Minibinder variants against very short patch repair endonuclease

Target, a bacterial very short patch repair endonuclease: MVDVVSPAVRSRMMAGIRGKNTKPELIIRRGLHARGFRYVLHDNRLPGRPDLVFPKHRAVIFVHGCFWHGHCCHLFKLPSTRRDFWQKKINRNQQVDRNAIVAIKDAGWRYCVIWECGLKGREAMPVDLLLDRCSSWLRSKRRSYELLGARGR

Starting binder, 68 residues: NLTDDQVSEILMDMVLNGAPPEEVALIMKLQIKSEKDEEQFAKDVVEISEDPEKAKKYMDKVIKLSKQ

Co-folded model of the target and the binder:
């Protein structure tokens, strides 16, 4: 039996699956660009690797998948098999998220977290409404914001 | 040289991002060597899904394709 996947292809598969250019992220960045906002994608110079960076507004946006970040909403359930692995993975992601927020604030940036449940599933809000709220926050002076499914907010 | 944990993470990411069952089946065939592990992954997908019946149909197709 012959391995069909080279190490280089395997590494690329791992990178491509790690959540860059997700459907929720594409919806947000395309919608905000259409509204006149300009951003830098995945700026490695900032802590926490925010998905979108808006230098003009000194603001960043994190777009989080509810499963991977353990969001307390209807889109998250811990799998029953391999529970220690999944719990450890999600706990680590949540710790990284908390550390990213602290570092972004310490660097003088404003931040918004957009949860997947605000964009898809039975509690999603209309996309234009979510984008309008995000746009209003970007133009404001508020230090932080959170956008999530209607039943969660 | 992917560990079992890395394989589980990749497959779950693919499923949650709506990958076609053909793509998930390919990775499953190449990386999972046990029917027990395939069944365990399918059970997890169904259990976490917002629509378990749809998830079961999807995973049944994945498993069927992975055996080809």
């Amino acid at each position: 039996m012959v391995d069909v996947v080279s190490p280089a292809v395997r590494s690329r598969m791992m990178a491509g699956i790690r959540g860059k250019n997700t459907k929720p992220e594409l919806i947000i960045r395309r919608g905000l660009h259409a509204r006149g906002f300009r951003y830098v994608l995945h700026d490695n110079r900032l802590p926490g690797r925010p998905d979108l960076v808006f230098p003009k507004h000194r603001a960043v946006i994190f777009v989080h998948g509810c499963f991977w970040h353990g969001h307390c909403c209807h889109l998250f359930k811990l799998p029953s098999t391999r529970r220690d692995f999944w719990q450890k993975k999600i706990n680590r992601n949540q710790q990284v998220d908390r550390n990213a927020i602290v570092a972004i604030k310490d660097a003088g940036w404003r931040y918004c977290v957009i949860w997947e449940c605000g964009l898809k599933g039975r509690e999603a809000m209309p996309v234009d409404l979510l984008l309008d709220r995000c746009s209003s926050w970007l133009r404001s002076k508020r230090r932080s914001y959170e956008l999530l499914g209607a039943r969660g907010r | 040289n992917l560990t079992d944990d890395q394989v589980s993470e990749i497959l779950m990411d693919m499923v949650l991002n709506g990958a076609p069952p053909e793509e998930v089946a390919l990775i499953m065939k190449l990386q999972i060597k046990s029917e027990k592990d395939e069944e365990q992954f399918a059970k997890d997908v169904v259990e976490i899904s917002e629509d378990p019946e749809k998830a079961k149909k999807y995973m049944d197709k994945v498993i069927k394709l992975s055996k080809q």

The site includes an aromatic patch (Phe67, Trp68, Phe85, Trp86), a loop running from His74 to Arg82, a second loop around Arg122, and N-terminal hydrophobic residues such as Met13 and Ile17. Binder helix 1 lies along the aromatic patch, helix 2 meets the N-terminal region, and helix 3 and the turn after it face the loops.

All structures are computed, and every effect on binding is judged from a model's assessment of the predicted interface, not measured. Each design is compared with the reference, the best so far, initially the starting binder.

I10M, in helix 1, is expected to reduce affinity. Binder Ile10 rests against target Ile17, whereas the methionine variant cannot be placed reliably. A compact, branched side chain may suit this spot better than a flexible one.

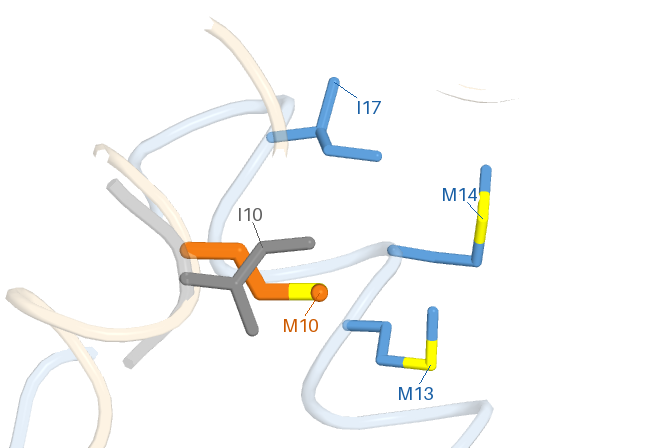
I10M, with the old side chain in gray, the new one in orange, and target Met13, Met14 and Ile17 in blue. Throughout, dashed lines are the polar contacts of just the one model drawn; a bond that most other predictions lack is treated as absent in the text.

L2R is predicted to lower affinity. Leu2, in the binder's opening loop, has no persistent target contact, yet arginine here leaves the binding mode uncertain. The contacts do not explain the loss.

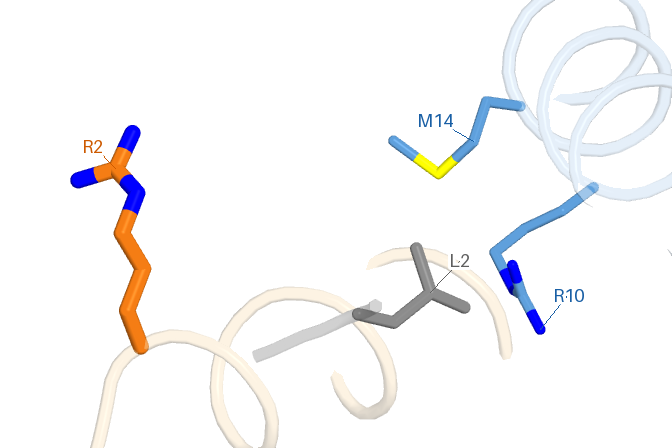
L2R overlaid on the reference pose, with target Arg10 and Met14.

With D44N, in helix 3, expected affinity falls sharply. Binder Asp44 sits against target Pro79 and Thr81 and hydrogen bonds to the threonine's backbone and side chain. The variant has no dependable pose. Asparagine is similar in size, so the charged carboxylate, a stronger hydrogen bond acceptor, probably matters.

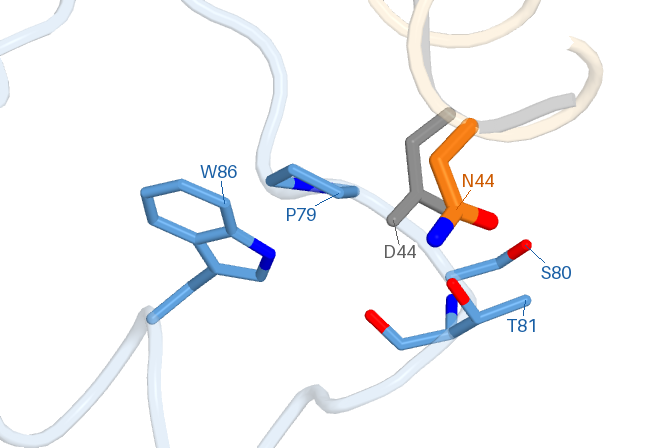
D44N overlaid on the reference pose, with target Pro79, Ser80, Thr81 and Trp86.

D60E leaves predicted affinity about the same. Neither acid keeps contact with the target from this position in helix 4. Binder Asp13 gains a hydrogen bond to target Trp68 without evident benefit, and the mutation is not kept.

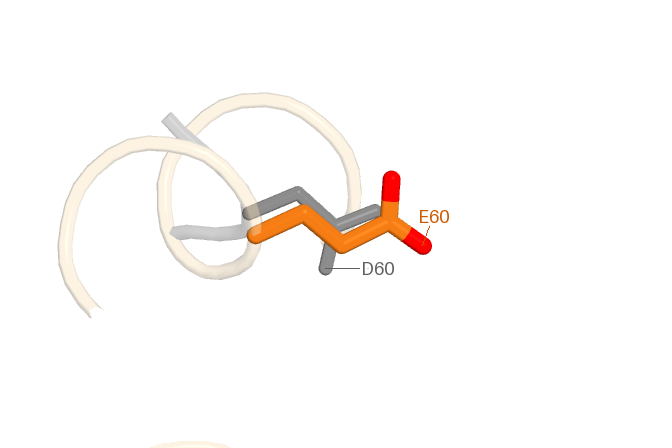
D60E, with no target residue near enough to draw.

D5V is expected to reduce affinity greatly. In helix 1, binder Asp5 forms a salt bridge with target Arg82 and leans on target Phe85. Valine cannot pair with arginine, which may be why the modelled complex becomes uncertain.

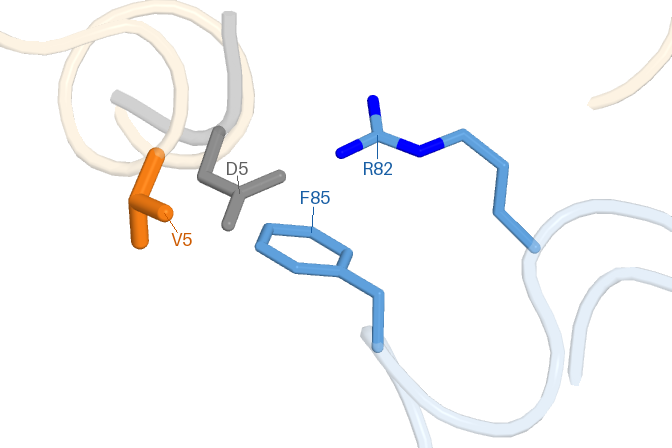
D5V beside target Arg82 and Phe85.

For I48A, the prediction is a large drop in affinity. Binder Ile48 reaches from helix 3 to target Phe67, Lys77 and Pro79, linking the aromatic patch to the neighbouring loop. The variant docks unconvincingly, probably because a methyl group cannot fill that space.

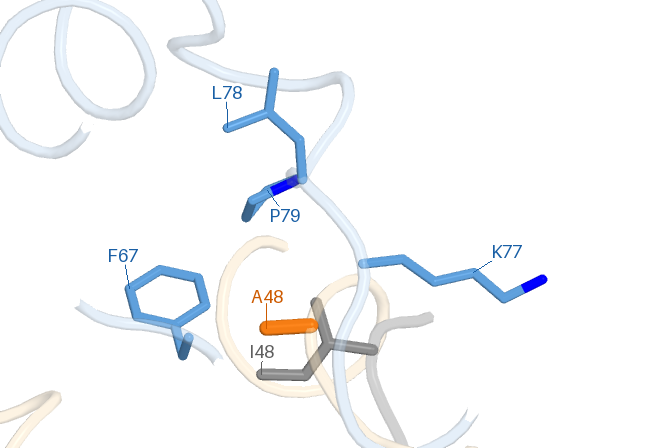
I48A with target Phe67, Lys77, Leu78 and Pro79.

I10F reduces expected affinity. The ring retains the contact with target Ile17 and adds target Arg12 and Met13, while binder Glu50 picks up target Leu75. These extra contacts do not account for the loss. With methionine also unfavorable, isoleucine's shape seems more important here than reach.

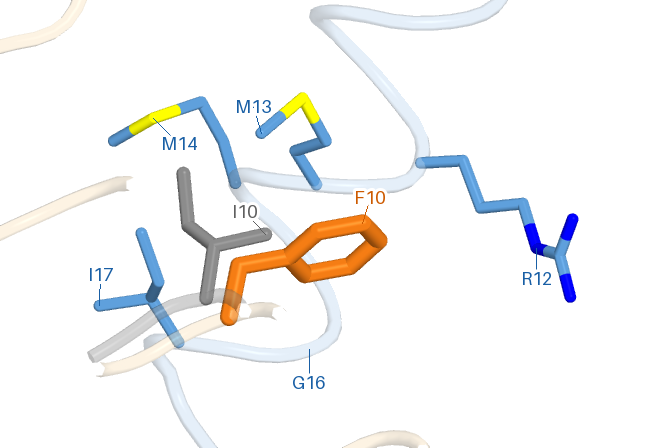
I10F among target Arg12, Met13, Met14, Gly16 and Ile17.

M12D is predicted to weaken binding severely. Binder Met12, in helix 1, nestles among target Phe67, Trp68 and Trp86, and no trustworthy pose emerges with aspartate. Burying a short, charged side chain among these rings would likely cost both hydration and nonpolar packing.

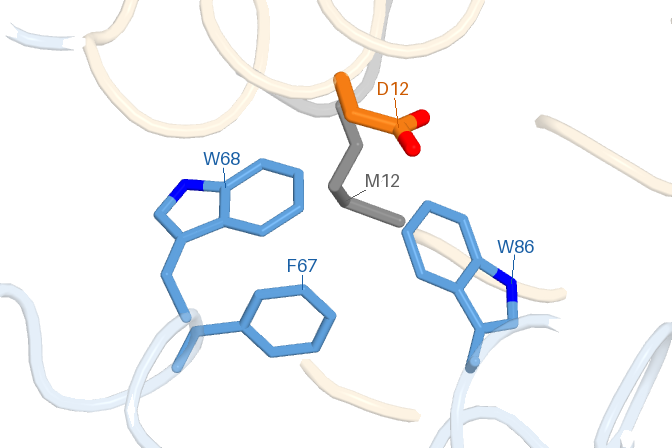
M12D overlaid on the reference pose, with target Phe67, Trp68 and Trp86.

L30M, in helix 2, makes little difference to expected affinity. The side chain's contact shifts from target Val4 to Val5, apparently an even hydrophobic trade. The reference keeps leucine.

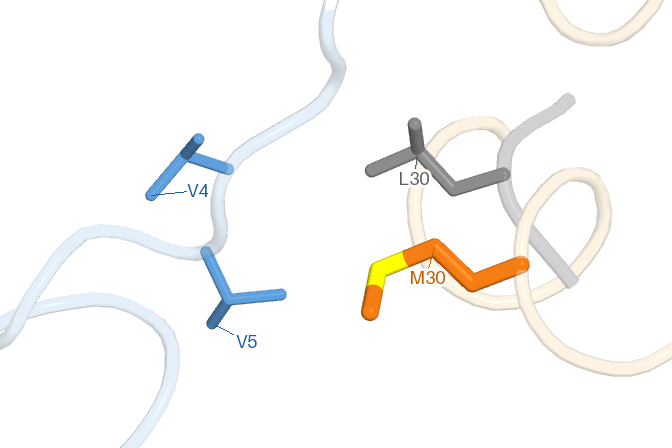
L30M next to target Val4 and Val5.

With L16F, predicted affinity is essentially unchanged. Both side chains meet target Phe67 from helix 1. Changes elsewhere may cancel: among them, binder Asp4 gains a salt bridge to target Arg82, while binder Ser8 and Ile27 lose touch with target Trp86 and Met13, respectively. The mutation is dropped.

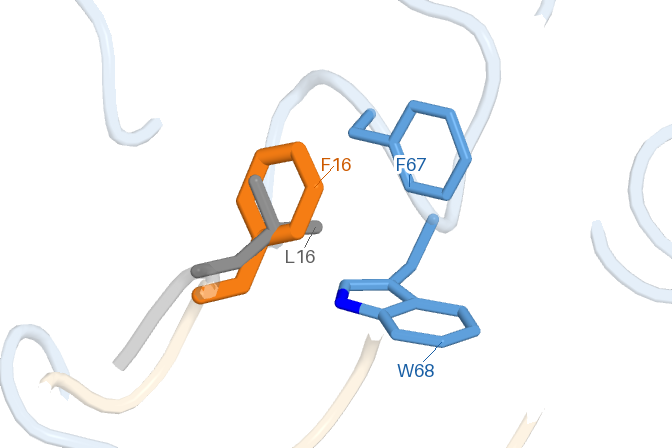
L16F with target Phe67 and Trp68.

E50Q is expected to reduce affinity steeply. Binder Glu50, just past helix 3, hydrogen bonds to target His74 and the backbone of target Arg122, forms a salt bridge with that arginine, and touches target Gly121. The variant's placement is unresolved. Glutamine has nearly the same shape, pointing to charge as the likely requirement.

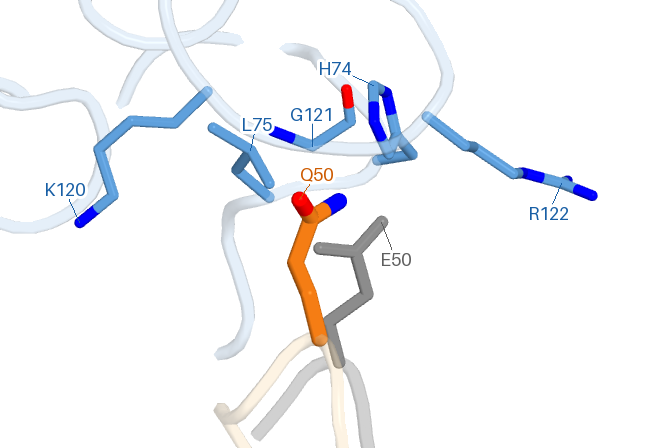
E50Q with target His74, Leu75, Lys120, Gly121 and Arg122.

Q40D, in helix 3, is expected to enhance affinity greatly. Aspartate lies against target Thr81, as glutamine does. Binder Asp44 adds hydrogen bonds to the backbone and side chain of target Ser80, and binder Glu50 reaches target Leu75, while binder Glu9 and Asp13 lose their packing against target Trp68. The shorter, acidic residue may let the helix settle better against the target loop. This design becomes the reference.

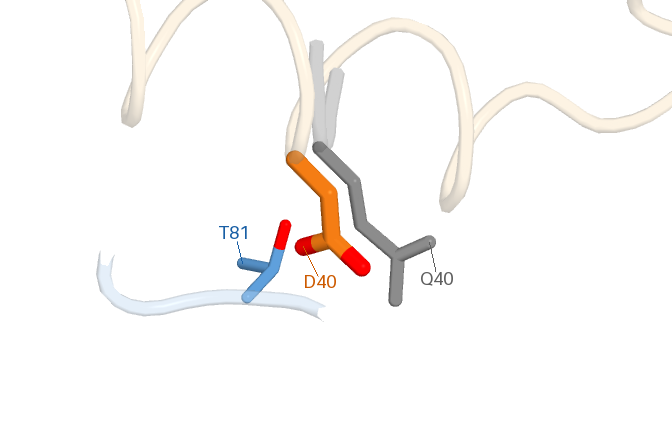
Q40D beside target Thr81.

I27V has no appreciable effect on predicted affinity. Binder Ile27, in helix 2, rests on target Met13, whereas valine only grazes target Val9 and Met13. Close packing here seems to contribute little. Isoleucine stays.

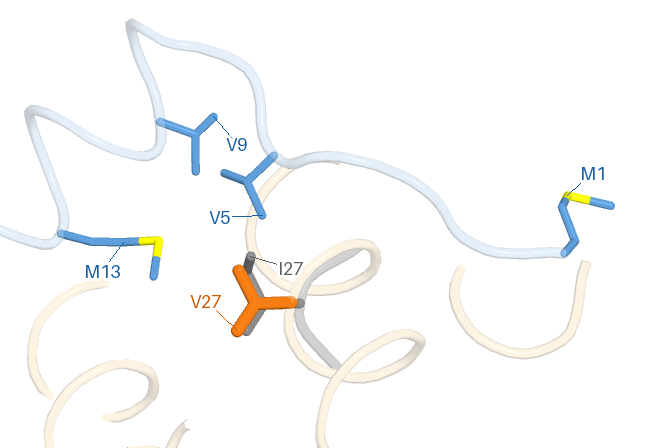
I27V with target Met1, Val5, Val9 and Met13.

For Q31Y, expected affinity holds roughly level. Binder Gln31, in helix 2, just brushes target Met1, and tyrosine finds no lasting partner, so there appears to be little at stake. The reference stands.

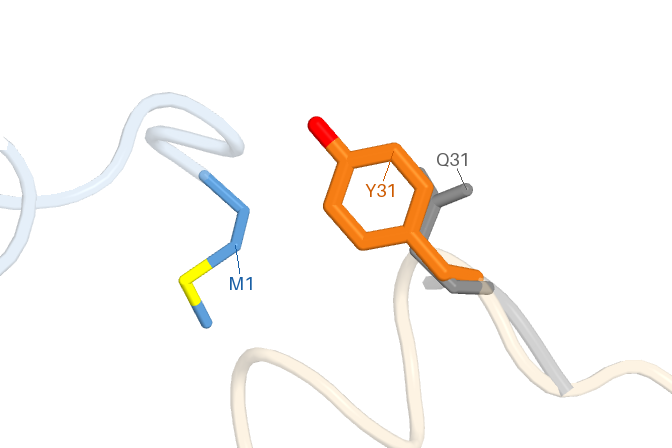
Q31Y near target Met1.

D13G, in helix 1, is expected to enhance affinity. In the reference, binder Asp13 lies against target Gly16, while glycine only skims target Gly16 and Trp68. Binder Asp4 exchanges a backbone hydrogen bond to target Arg82 for packing and a salt bridge, and binder Glu9 regains target Trp68. Binder Ser8 and Met12 lose contact with target Trp86 and Trp68, respectively. Removing a carboxylate with no charged partner may let the helix seat more comfortably. The mutation joins Q40D in the reference.

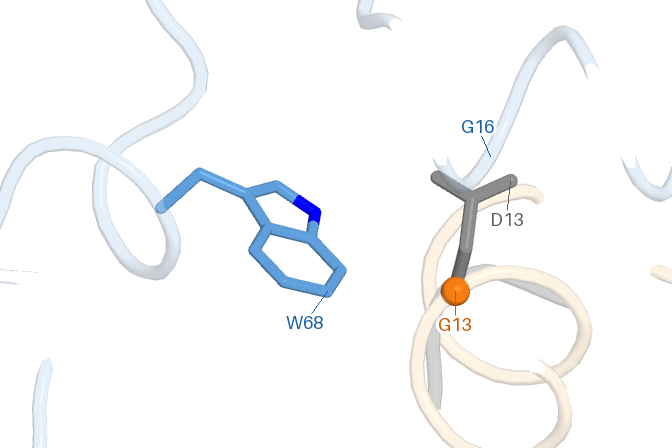
D13G with target Gly16 and Trp68.

Q31Y, made on this new reference, leaves predicted affinity much as it is. A faint contact with target Met1 gives way to faint contacts with target Val2 and Val4, again suggesting a peripheral position. Glutamine is retained.

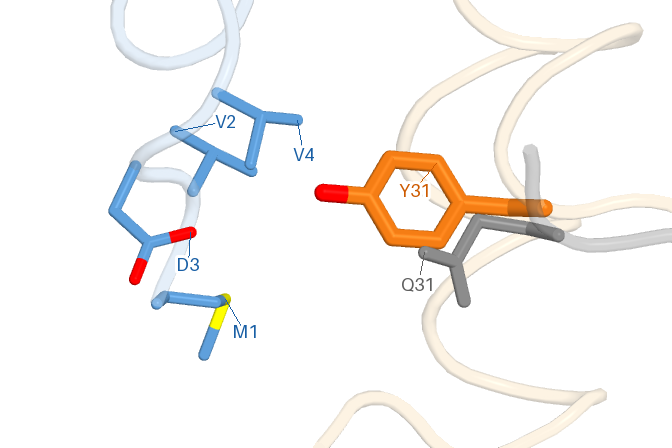
Q31Y with target Met1, Val2, Asp3 and Val4.

The best design overall carries Q40D and D13G. Its interface is modelled with confidence, and its expected affinity is far above that of the starting binder.

Final sequence: NLTDDQVSEILMGMVLNGAPPEEVALIMKLQIKSEKDEEDFAKDVVEISEDPEKAKKYMDKVIKLSKQ

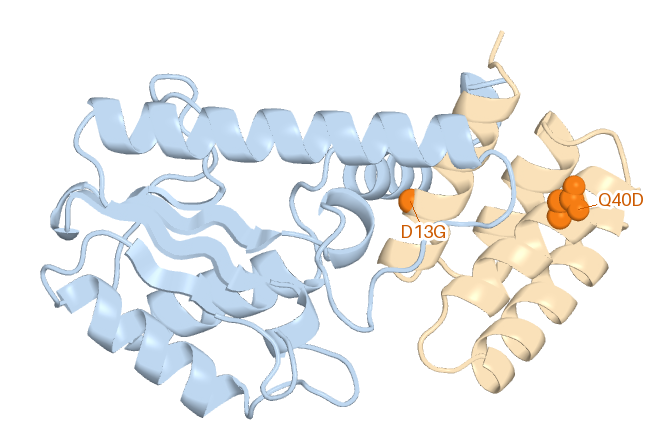
The whole final complex, with the target in pale blue, the binder in pale orange, and the changes D13G and Q40D as orange spheres.

Against this target, the predictions favor a hydrophobic center flanked by well-placed acids. Binder positions 12 and 48 want substantial nonpolar side chains: methionine against target Phe67 and Trp86, and isoleucine against target Phe67, Lys77 and Pro79. The key binder acids are Asp5, paired with target Arg82, Asp44, hydrogen bonded to target Ser80 and Thr81, and Glu50, engaging target His74 and Arg122. Elsewhere on the binder, aspartate is strongly preferred to glutamine at 40, glycine to aspartate more modestly at 13, and isoleucine to methionine or phenylalanine at 10.

The predictions argue against neutralizing the key acids, shrinking binder Ile48, or placing aspartate at binder position 12 or arginine at 2. Binder positions 16, 27, 30, 31 and 60 tolerate the substitutions tried but gain nothing clear from them.